# A helical minibinder against a Nocardia DUF3558 protein

The starting design is an 83-residue minibinder of three helices, set against the DUF3558 domain-containing protein of Nocardia cyriacigeorgica.

Starting design: QLEEVMPFFSSKLSALRFLIAVQVDYILSLIEQIEKESKKENSDKKKLKELIEELIKAIETYIELKEEYFEQKEKEEEEAEKQ

Target: MRSPRKFLATAVIAAAALTVAGCESDEGIPASSPTSSSTTAATTTATEPARPDLAGLPTCDAIADRLGRPELTGGTQTDHDPAGYNGRGVYRVCAWKSGTADVEAGVMRYPAEPLVDAGFTNMMMLCPGEAAPPIGIAQRAAFCESTRKPECGVFLDQGTAFIDVSWGRDEAADPAVCQADVIAVATATSELVG

Folding the sequences together gives this model.
């Protein structure tokens, strides 16, 4: 690794951990111990907010129908319940693979807006890029660019939804065309998510 | 974990972004649980210790996922330069 992005991300998480560790005073030394999986959602609270419903997310067909683009035919819809990874959100990913394009739209719905804010901030560290213009009804957006790969991406912070769109192709496109393609998909997704 | 989710994504980077996002959610949930327990009049010291130990493990996992993400990203950038 040679990127300040890894260093900055490590420093942010370490600061959060130190803040939490500062609240524990009974041992004075943070212990590295294996953690049991006995901390299930059923044992944490009786009033935990309801998990978001996957049925409330737009279908991949609805996104494709709204755009009518030939690259969005024959898509695969996959739903993930991150509870198996101890997450509280729900995630739908749409993948369209055409002969010349590899398009993906992901929507993660969380029970609370600060989780989306944290996800957006983390995504800016993983994939820095230019600020995006307003897209759909999202509160903010940023491009995810690779200077070395013919792929454009954009991610959106939309209240309790985080939207991540990418459009990959075999050869580099004009940057304006590349950005317009991901904006179109993100706009449709944003509007359908609401 | 990565191998289990990769078939559902267009790329390894997309799968890693998903896993990292879920890991951030988990870390924040642990922080919330620690704050809630620490504010109780009769806070359970053993529960707090267990939560903090899990948080440390969750942060280690987050760091490992991010390292793998950036290693893969650099690999793909190098491969694109050879094209």
């Amino acid at each position: 690794m040679r990127s300040p992005r890894k260093f900055l991300a490590t420093a942010v998480i370490a600061a959060a951990a130190l803040t939490v560790a500062g609240c524990e005073s009974d041992e004075g030394i943070p212990a590295s111990s294996p953690t049991s999986s006995s901390t299930t959602a059923a044992t944490t609270t009786a009033t935990e907010p309801a998990r978001p419903d996957l049925a409330g997310l737009p279908t991949c067909d609805a996104i494709a129908d709204r755009l009518g683009r030939p690259e969005l035919t024959g898509g695969t819809q996959t739903d993930h319940d991150p509870a198996g990874y101890n997450g509280r959100g729900v995630y739908r990913v749409c993948a369209w693979k055409s002969g010349t394009a590899d398009v993906e739209a992901g929507v993660m719905r969380y029970p609370a807006e600060p989780l989306v804010d944290a996800g957006f901030t983390n995504m800016m560290m993983l994939c820095p890029g230019e600020a995006a213009p307003p897209i759909g009804i999202a509160q903010r957006a940023a491009f995810c660019e690779s200077t070395r790969k013919p792929e454009c991406g954009v991610f959106l912070d939309q209240g309790t939804a985080f939207i991540d769109v990418s459009w990959g192709r075999d050869e580099a496109a004009d940057p304006a065309v590349c950005q317009a393609d991901v904006i179109a998909v993100a706009t449709a997704t944003s509007e359908l998510v609401g | 974990q990565l191998e289990e989710v990769m078939p559902f994504f267009s790329s390894k980077l997309s799968a890693l972004r998903f896993l990292i996002a879920v890991q951030v959610d988990y870390i924040l949930s642990l922080i919330e649980q620690i704050e809630k327990e620490s504010k109780k009049e009769n806070s359970d010291k053993k529960k707090l210790k267990e939560l903090i130990e899990e948080l440390i493990k969750a942060i280690e996992t987050y760091i490992e996922l991010k390292e793998e993400y950036f290693e893969q990203k650099e690999k793909e950038e190098e491969e694109a330069e050879k094209q």

Every structure and binding effect described here is predicted by computation, and none is measured.

The binder's second helix runs across target Y91, M108 and M123 to the loop bearing R88. Its first helix and the following loop meet target T78, Y85 and E104, while its third helix passes target L126 and R148. Each new design is made from, and compared with, the best so far, called the incumbent.

## The surface around target M108 and Y85

The edit A21→L enlarges a second-helix alanine that rests on target M108. In the computational screen, it is predicted to strengthen binding. Leucine keeps that contact and reaches target G119, M123 and F162, probably filling hydrophobic space that a methyl group leaves empty. This design becomes the incumbent.

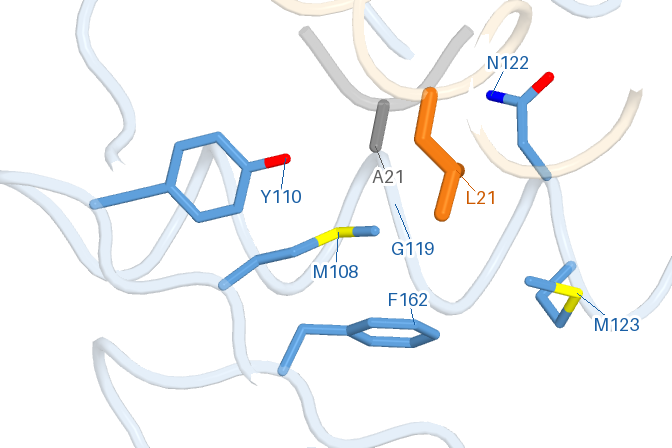
A21→L, with the old side chain gray, the new one orange, and target residues including M108, G119, M123 and F162 blue. In every panel, a dashed line is a polar contact in that particular model; the text follows the consensus of the predictions, so the two can differ.

The edits F8→Y and F18→Y add hydroxyls to a first-helix ring lying on target T78 and a second-helix ring among target H80, Y85, Y91 and M108. Their joint effect on predicted binding is strongly favorable. Binder Y8 adds target H80, and binder Y18 trades target Y85 for P82. The binder resettles, and its E4 gains a hydrogen bond to target Y85. Both edits carry forward, though this comparison cannot divide the credit.

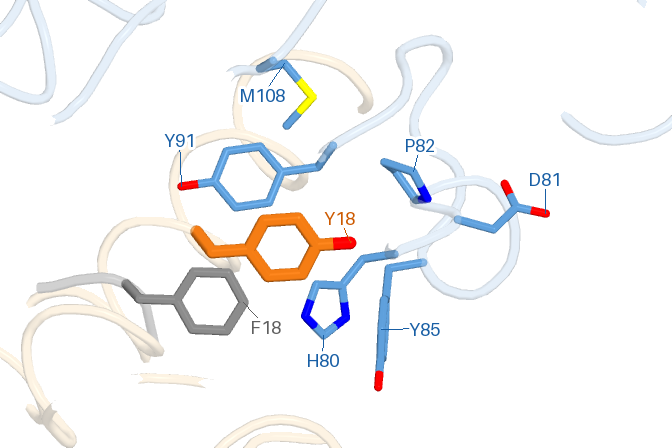
F18→Y among target H80, P82, Y85, Y91 and M108.

In the first helix, V5→E puts a charge where valine leans on target Y85. Relative to the incumbent, the design is predicted to be a far poorer binder. Glutamate only grazes target H80 and Y85, and binder E4 loses its hydrogen bond as the pose moves. A carboxylate is probably a poor substitute for a compact nonpolar group against this aromatic ring.

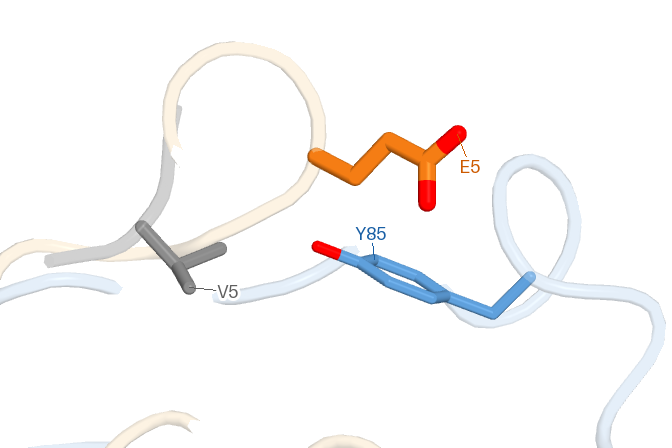
V5→E beside target Y85, with the old binder superimposed on the new pose.

The edit Y18→F removes the hydroxyl from the ring touching target H80, P82, Y91 and M108, leaving binder Y8 in place. The screen predicts weaker binding. The ring returns from target P82 to Y85, while binder E4 loses its hydrogen bond and binder R17 its salt bridge to target D164. This isolates a benefit of the Y18 hydroxyl, which seems to act through how the whole binder sits.

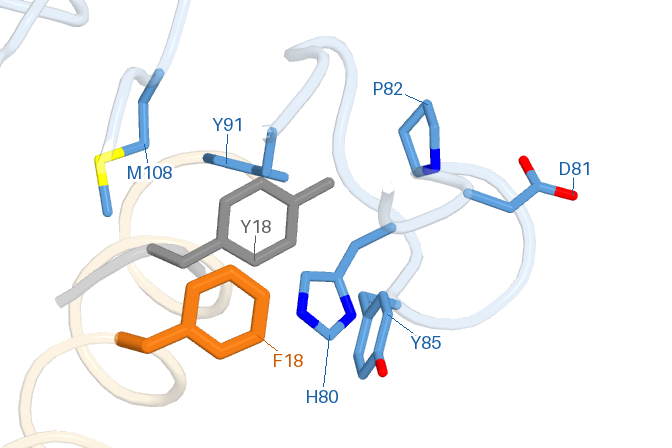
Y18→F with target H80, P82, Y85, Y91 and M108.

Next door, R17→P replaces an arginine that lies along target M123 and F155 and pairs with D164. The effect on computed binding is severely detrimental. The binder can no longer be placed reliably. Proline cannot make the salt bridge and lacks the amide hydrogen that a helix uses, so both interface and fold may suffer.

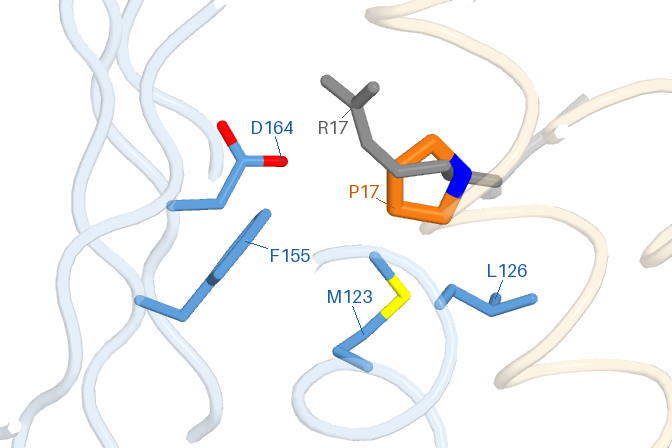
R17→P near target M123, L126, F155 and D164.

One design combines L21→D, at the leucine touching target M108, G119, M123 and F162, with E50→H, at a third-helix site without lasting target contact. Against the incumbent, it is modelled as a much poorer binder. No dependable pose emerges. Burying a charge among nonpolar groups is the likelier cause, although the edits are not separated.

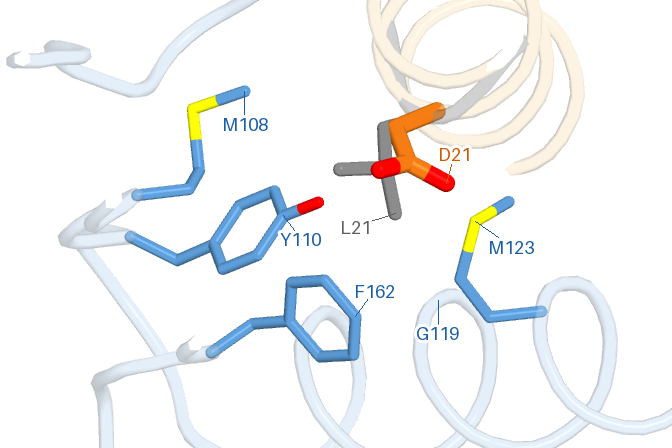
L21→D among target M108, G119, M123 and F162, with the variant superimposed on the earlier design's pose.

## The target's R88 loop and the surrounding surface

The edit D25→N neutralizes a second-helix aspartate that touches target G87, Y110 and L115 and holds R88 by hydrogen bonds and a salt bridge. In the screen, it is predicted to weaken binding greatly. Asparagine hydrogen-bonds to target Y110 but lets go of the loop, and the first helix loses contacts with target Y85. Since the two side chains are similar in size, the carboxylate appears to be what matters.

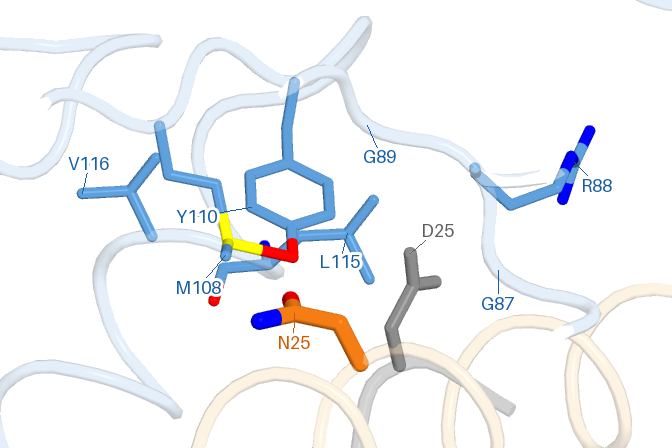
D25→N beside target G87, R88, Y110 and L115.

On the third helix, E53→L replaces a glutamate with no consistent target partner. The predicted effect on binding is detrimental. Leucine finds no partner either, yet the pose moves and contacts lapse elsewhere, including that of binder Y18 with target P82. The local contacts do not explain this result.

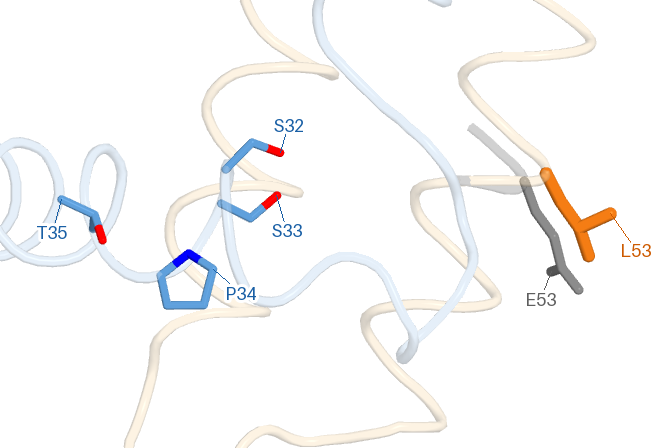
E53→L with target S32, S33, P34 and T35.

The edits L21→H and Q23→E change the leucine seated against target M108, G119, M123 and F162 and a nearby glutamine that makes no regular contact. Relative to the incumbent, the expected result is a far poorer binder. Histidine hydrogen-bonds to target Y110 but loses M123, and binder R17 gives up its salt bridge. A polar ring may suit this hydrophobic site badly, though Q23→E could also contribute.

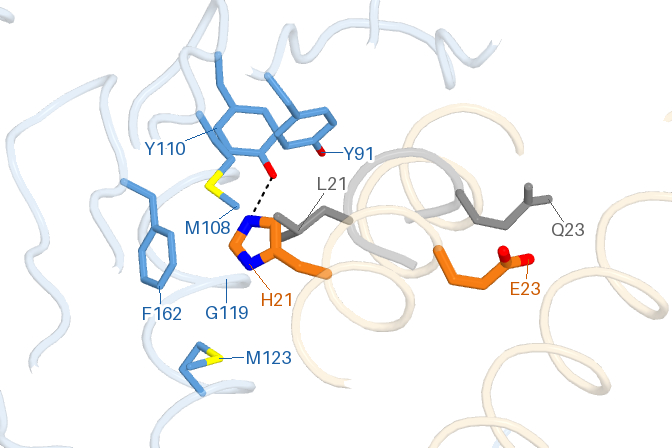
L21→H and Q23→E with target M108, Y110, M123 and F162.

Farther along the second helix, I31→K replaces an isoleucine resting on target V20. The screen predicts stronger binding. Lysine only brushes that valine, the pose adjusts, and binder K66 leaves target A9. Lysine may be better suited to a partly exposed edge, but no new contact explains the gain. The edit joins the incumbent.

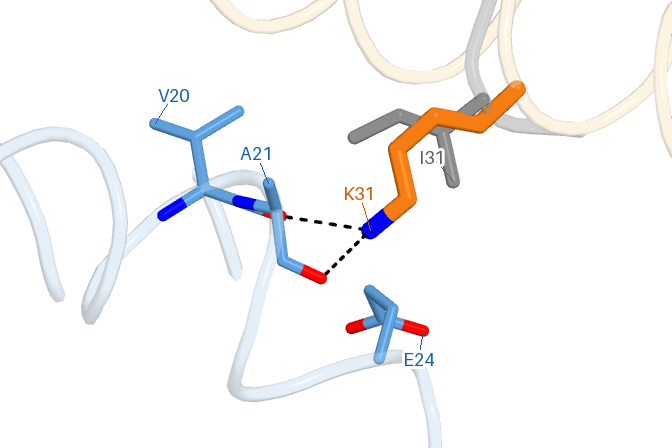
I31→K near target V20, A21 and E24.

The pair L21→W and V24→F brings aromatic rings to the second helix, where leucine meets target M108, G119, M123 and F162 and valine meets target A118 and N122. The effect on modelled binding is strongly detrimental. Tryptophan adds target V116 and a hydrogen bond to Y110, but phenylalanine loses target N122, and binder Q1 and E4 part from target Y85. The combined bulk probably displaces the binder, although neither edit can be blamed alone.

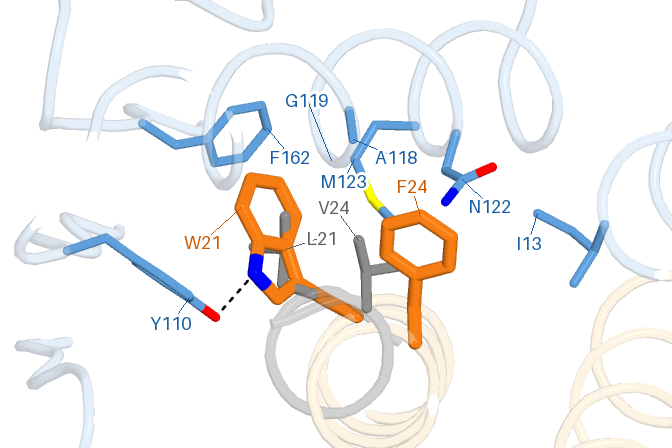
L21→W and V24→F among target Y110, A118, N122, M123 and F162.

The edit S29→Y enlarges a second-helix serine lying against target R88. Compared with the incumbent, this makes a poorer predicted binder. Tyrosine still touches the arginine, while the shifted pose gains some contacts and loses that of binder V5 with target H80. A small residue may fit more easily here, but the contacts give no clear cause.

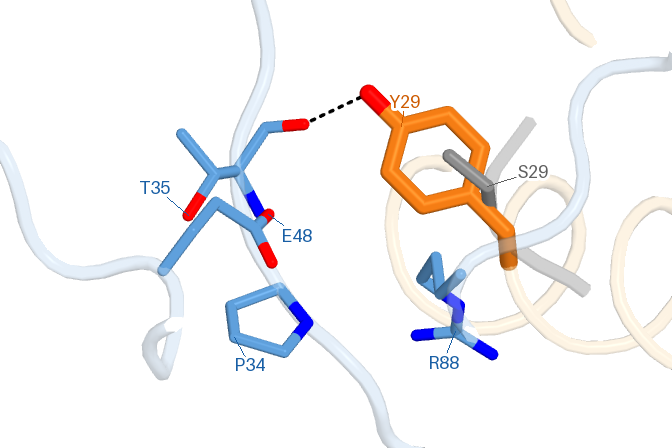
S29→Y with target P34, T35, E48 and R88.

## The target's L126 patch and flanking loops

In the third helix, K66→Y replaces a lysine that lies on target L126. In the screen, the edit is predicted to weaken binding. Tyrosine keeps that contact and hydrogen-bonds to target N122, but binder K73 and E76 both lose target T147. The local gain seems to come at the expense of contacts farther along the helix.

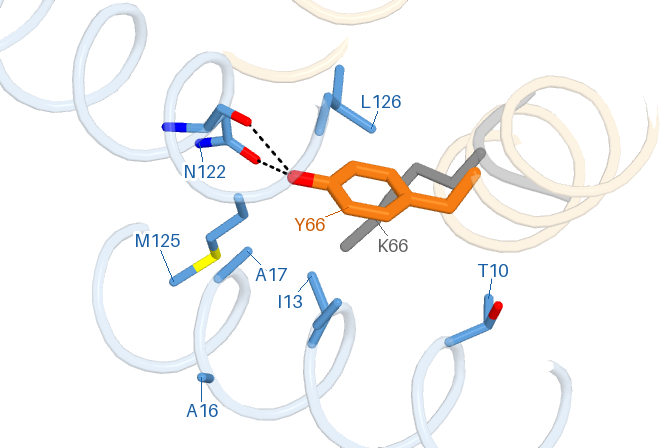
K66→Y near target I13, N122, M125 and L126.

Back on the second helix, D25→L puts a nonpolar group in place of the aspartate that bonds to target R88 and touches Y110 and L115. The computed effect on binding is highly detrimental. Leucine retains target Y110 and L115 but releases R88, and first-helix contacts fall away. As with asparagine, filling the space apparently cannot replace the charge.

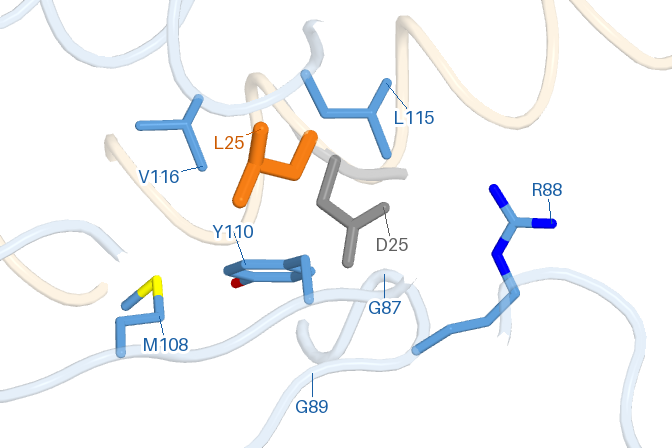
D25→L beside target R88, Y110 and L115.

The edit Y69→L exchanges a third-helix ring resting on target L126 for a smaller, branched side chain. Relative to the incumbent, the design is predicted to be a much poorer binder. Its placement is too uncertain for contacts to be read. The broad ring may support the helix against the target in a way that leucine cannot.

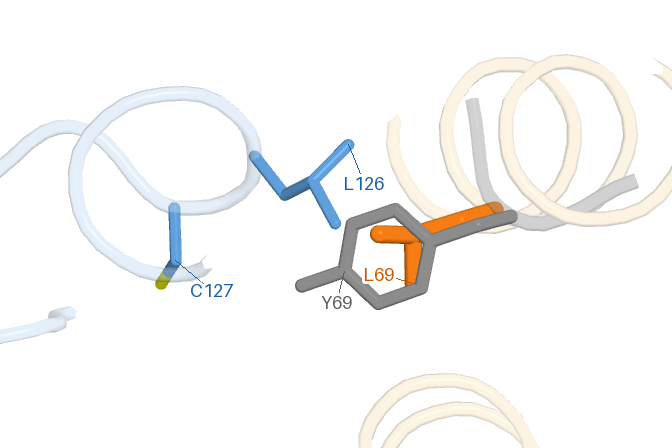
Y69→L beside target L126 and C127.

Near the binder's C-terminus, E76→D shortens a glutamate that hydrogen-bonds to target T147 and touches R148. The screen predicts essentially unchanged binding. Aspartate stays against the arginine but loses the hydrogen bond, suggesting that this bond alone contributes little. The incumbent keeps its glutamate.

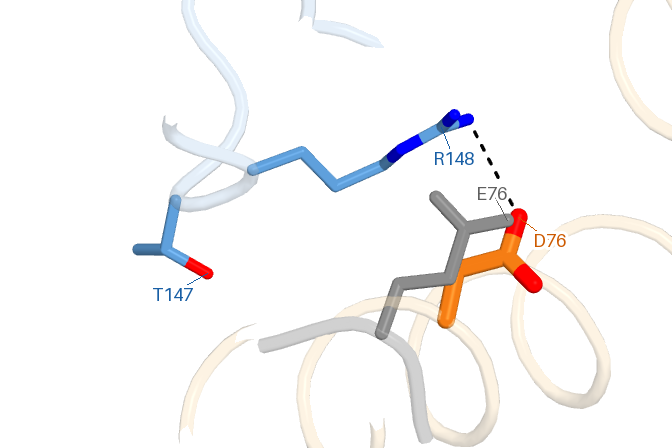
E76→D with target T147 and R148.

The edits I27→F and A80→L enlarge a second-helix residue with no stable target contact and a third-helix alanine that skims target T147. Their effect on predicted binding is neutral. Phenylalanine finds no partner, whereas leucine reaches target R148, K149 and P150. Extra contact with this largely polar loop may be worth little, and neither edit is kept.

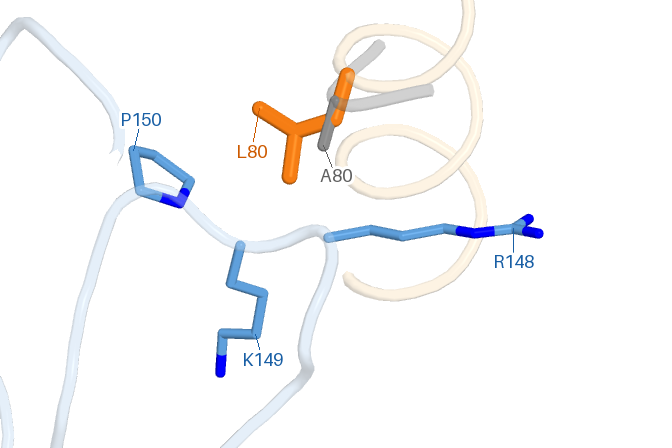
A80→L near target R148, K149 and P150, with the old binder superimposed on the new pose.

## The target strands around Y91 and E104

In the loop after the binder's first helix, F9→G removes a ring nestled against target H80, Y91 and V93. Set against the incumbent, the design is computed to be a far poorer binder. Glycine makes only glancing contact with target A95 and E104, and the backbone hydrogen bond to that glutamate passes from binder S10 to S11. Lost aromatic packing and a more flexible loop probably both contribute.

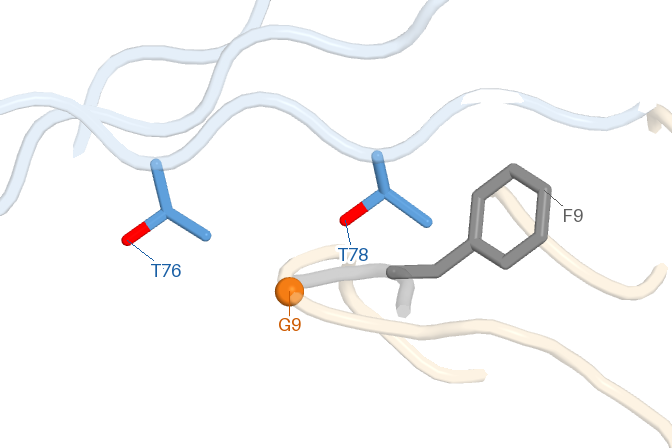
F9→G with target T76 and T78, the old binder being superimposed on the new pose.

## The interface as a whole

The best design carries F8→Y, F18→Y, A21→L and I31→K. It is predicted to bind far better than the starting design, and its interface is modelled with confidence.

Final design: QLEEVMPYFSSKLSALRYLILVQVDYILSLKEQIEKESKKENSDKKKLKELIEELIKAIETYIELKEEYFEQKEKEEEEAEKQ

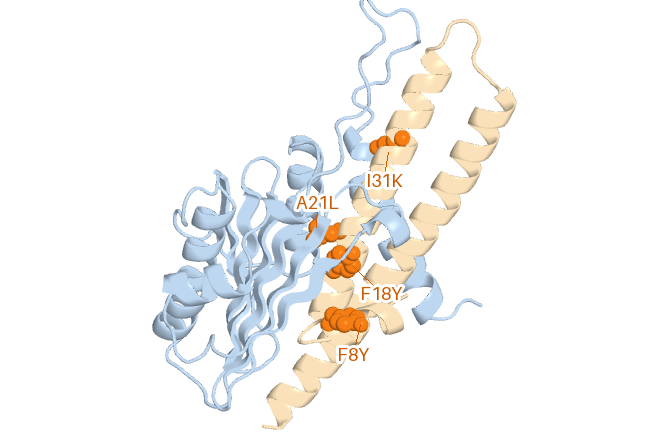
The final complex, with the target pale blue, the binder pale orange and side chains that differ from the start as orange spheres.

The predictions favor a binder anchored by its second helix. Binder position 21 does best with leucine, a medium-sized hydrophobe, against target M108, M123 and F162. Designs with a charged, polar or very large residue there fare much worse, though each carries a second edit. On either side, the models favor binder R17 paired with target D164 and binder D25 paired with target R88, along with tyrosine over phenylalanine at binder position 18.

Around this core, the favored binder keeps nonpolar V5 on target Y85, aromatic F9 on target H80, Y91 and V93, and aromatic Y69 on target L126. Lysine is preferred to isoleucine at binder position 31, while binder Y8 is retained without a test of its own. The edits near the binder's C-terminus make little predicted difference.

The predictions argue against neutralizing binder D25, putting proline at 17 or glycine at 9, placing leucine at 53, or introducing tyrosine at 29 or 66. They favor side chains that fit while preserving the rest of the interface, since a new local contact often comes with losses elsewhere.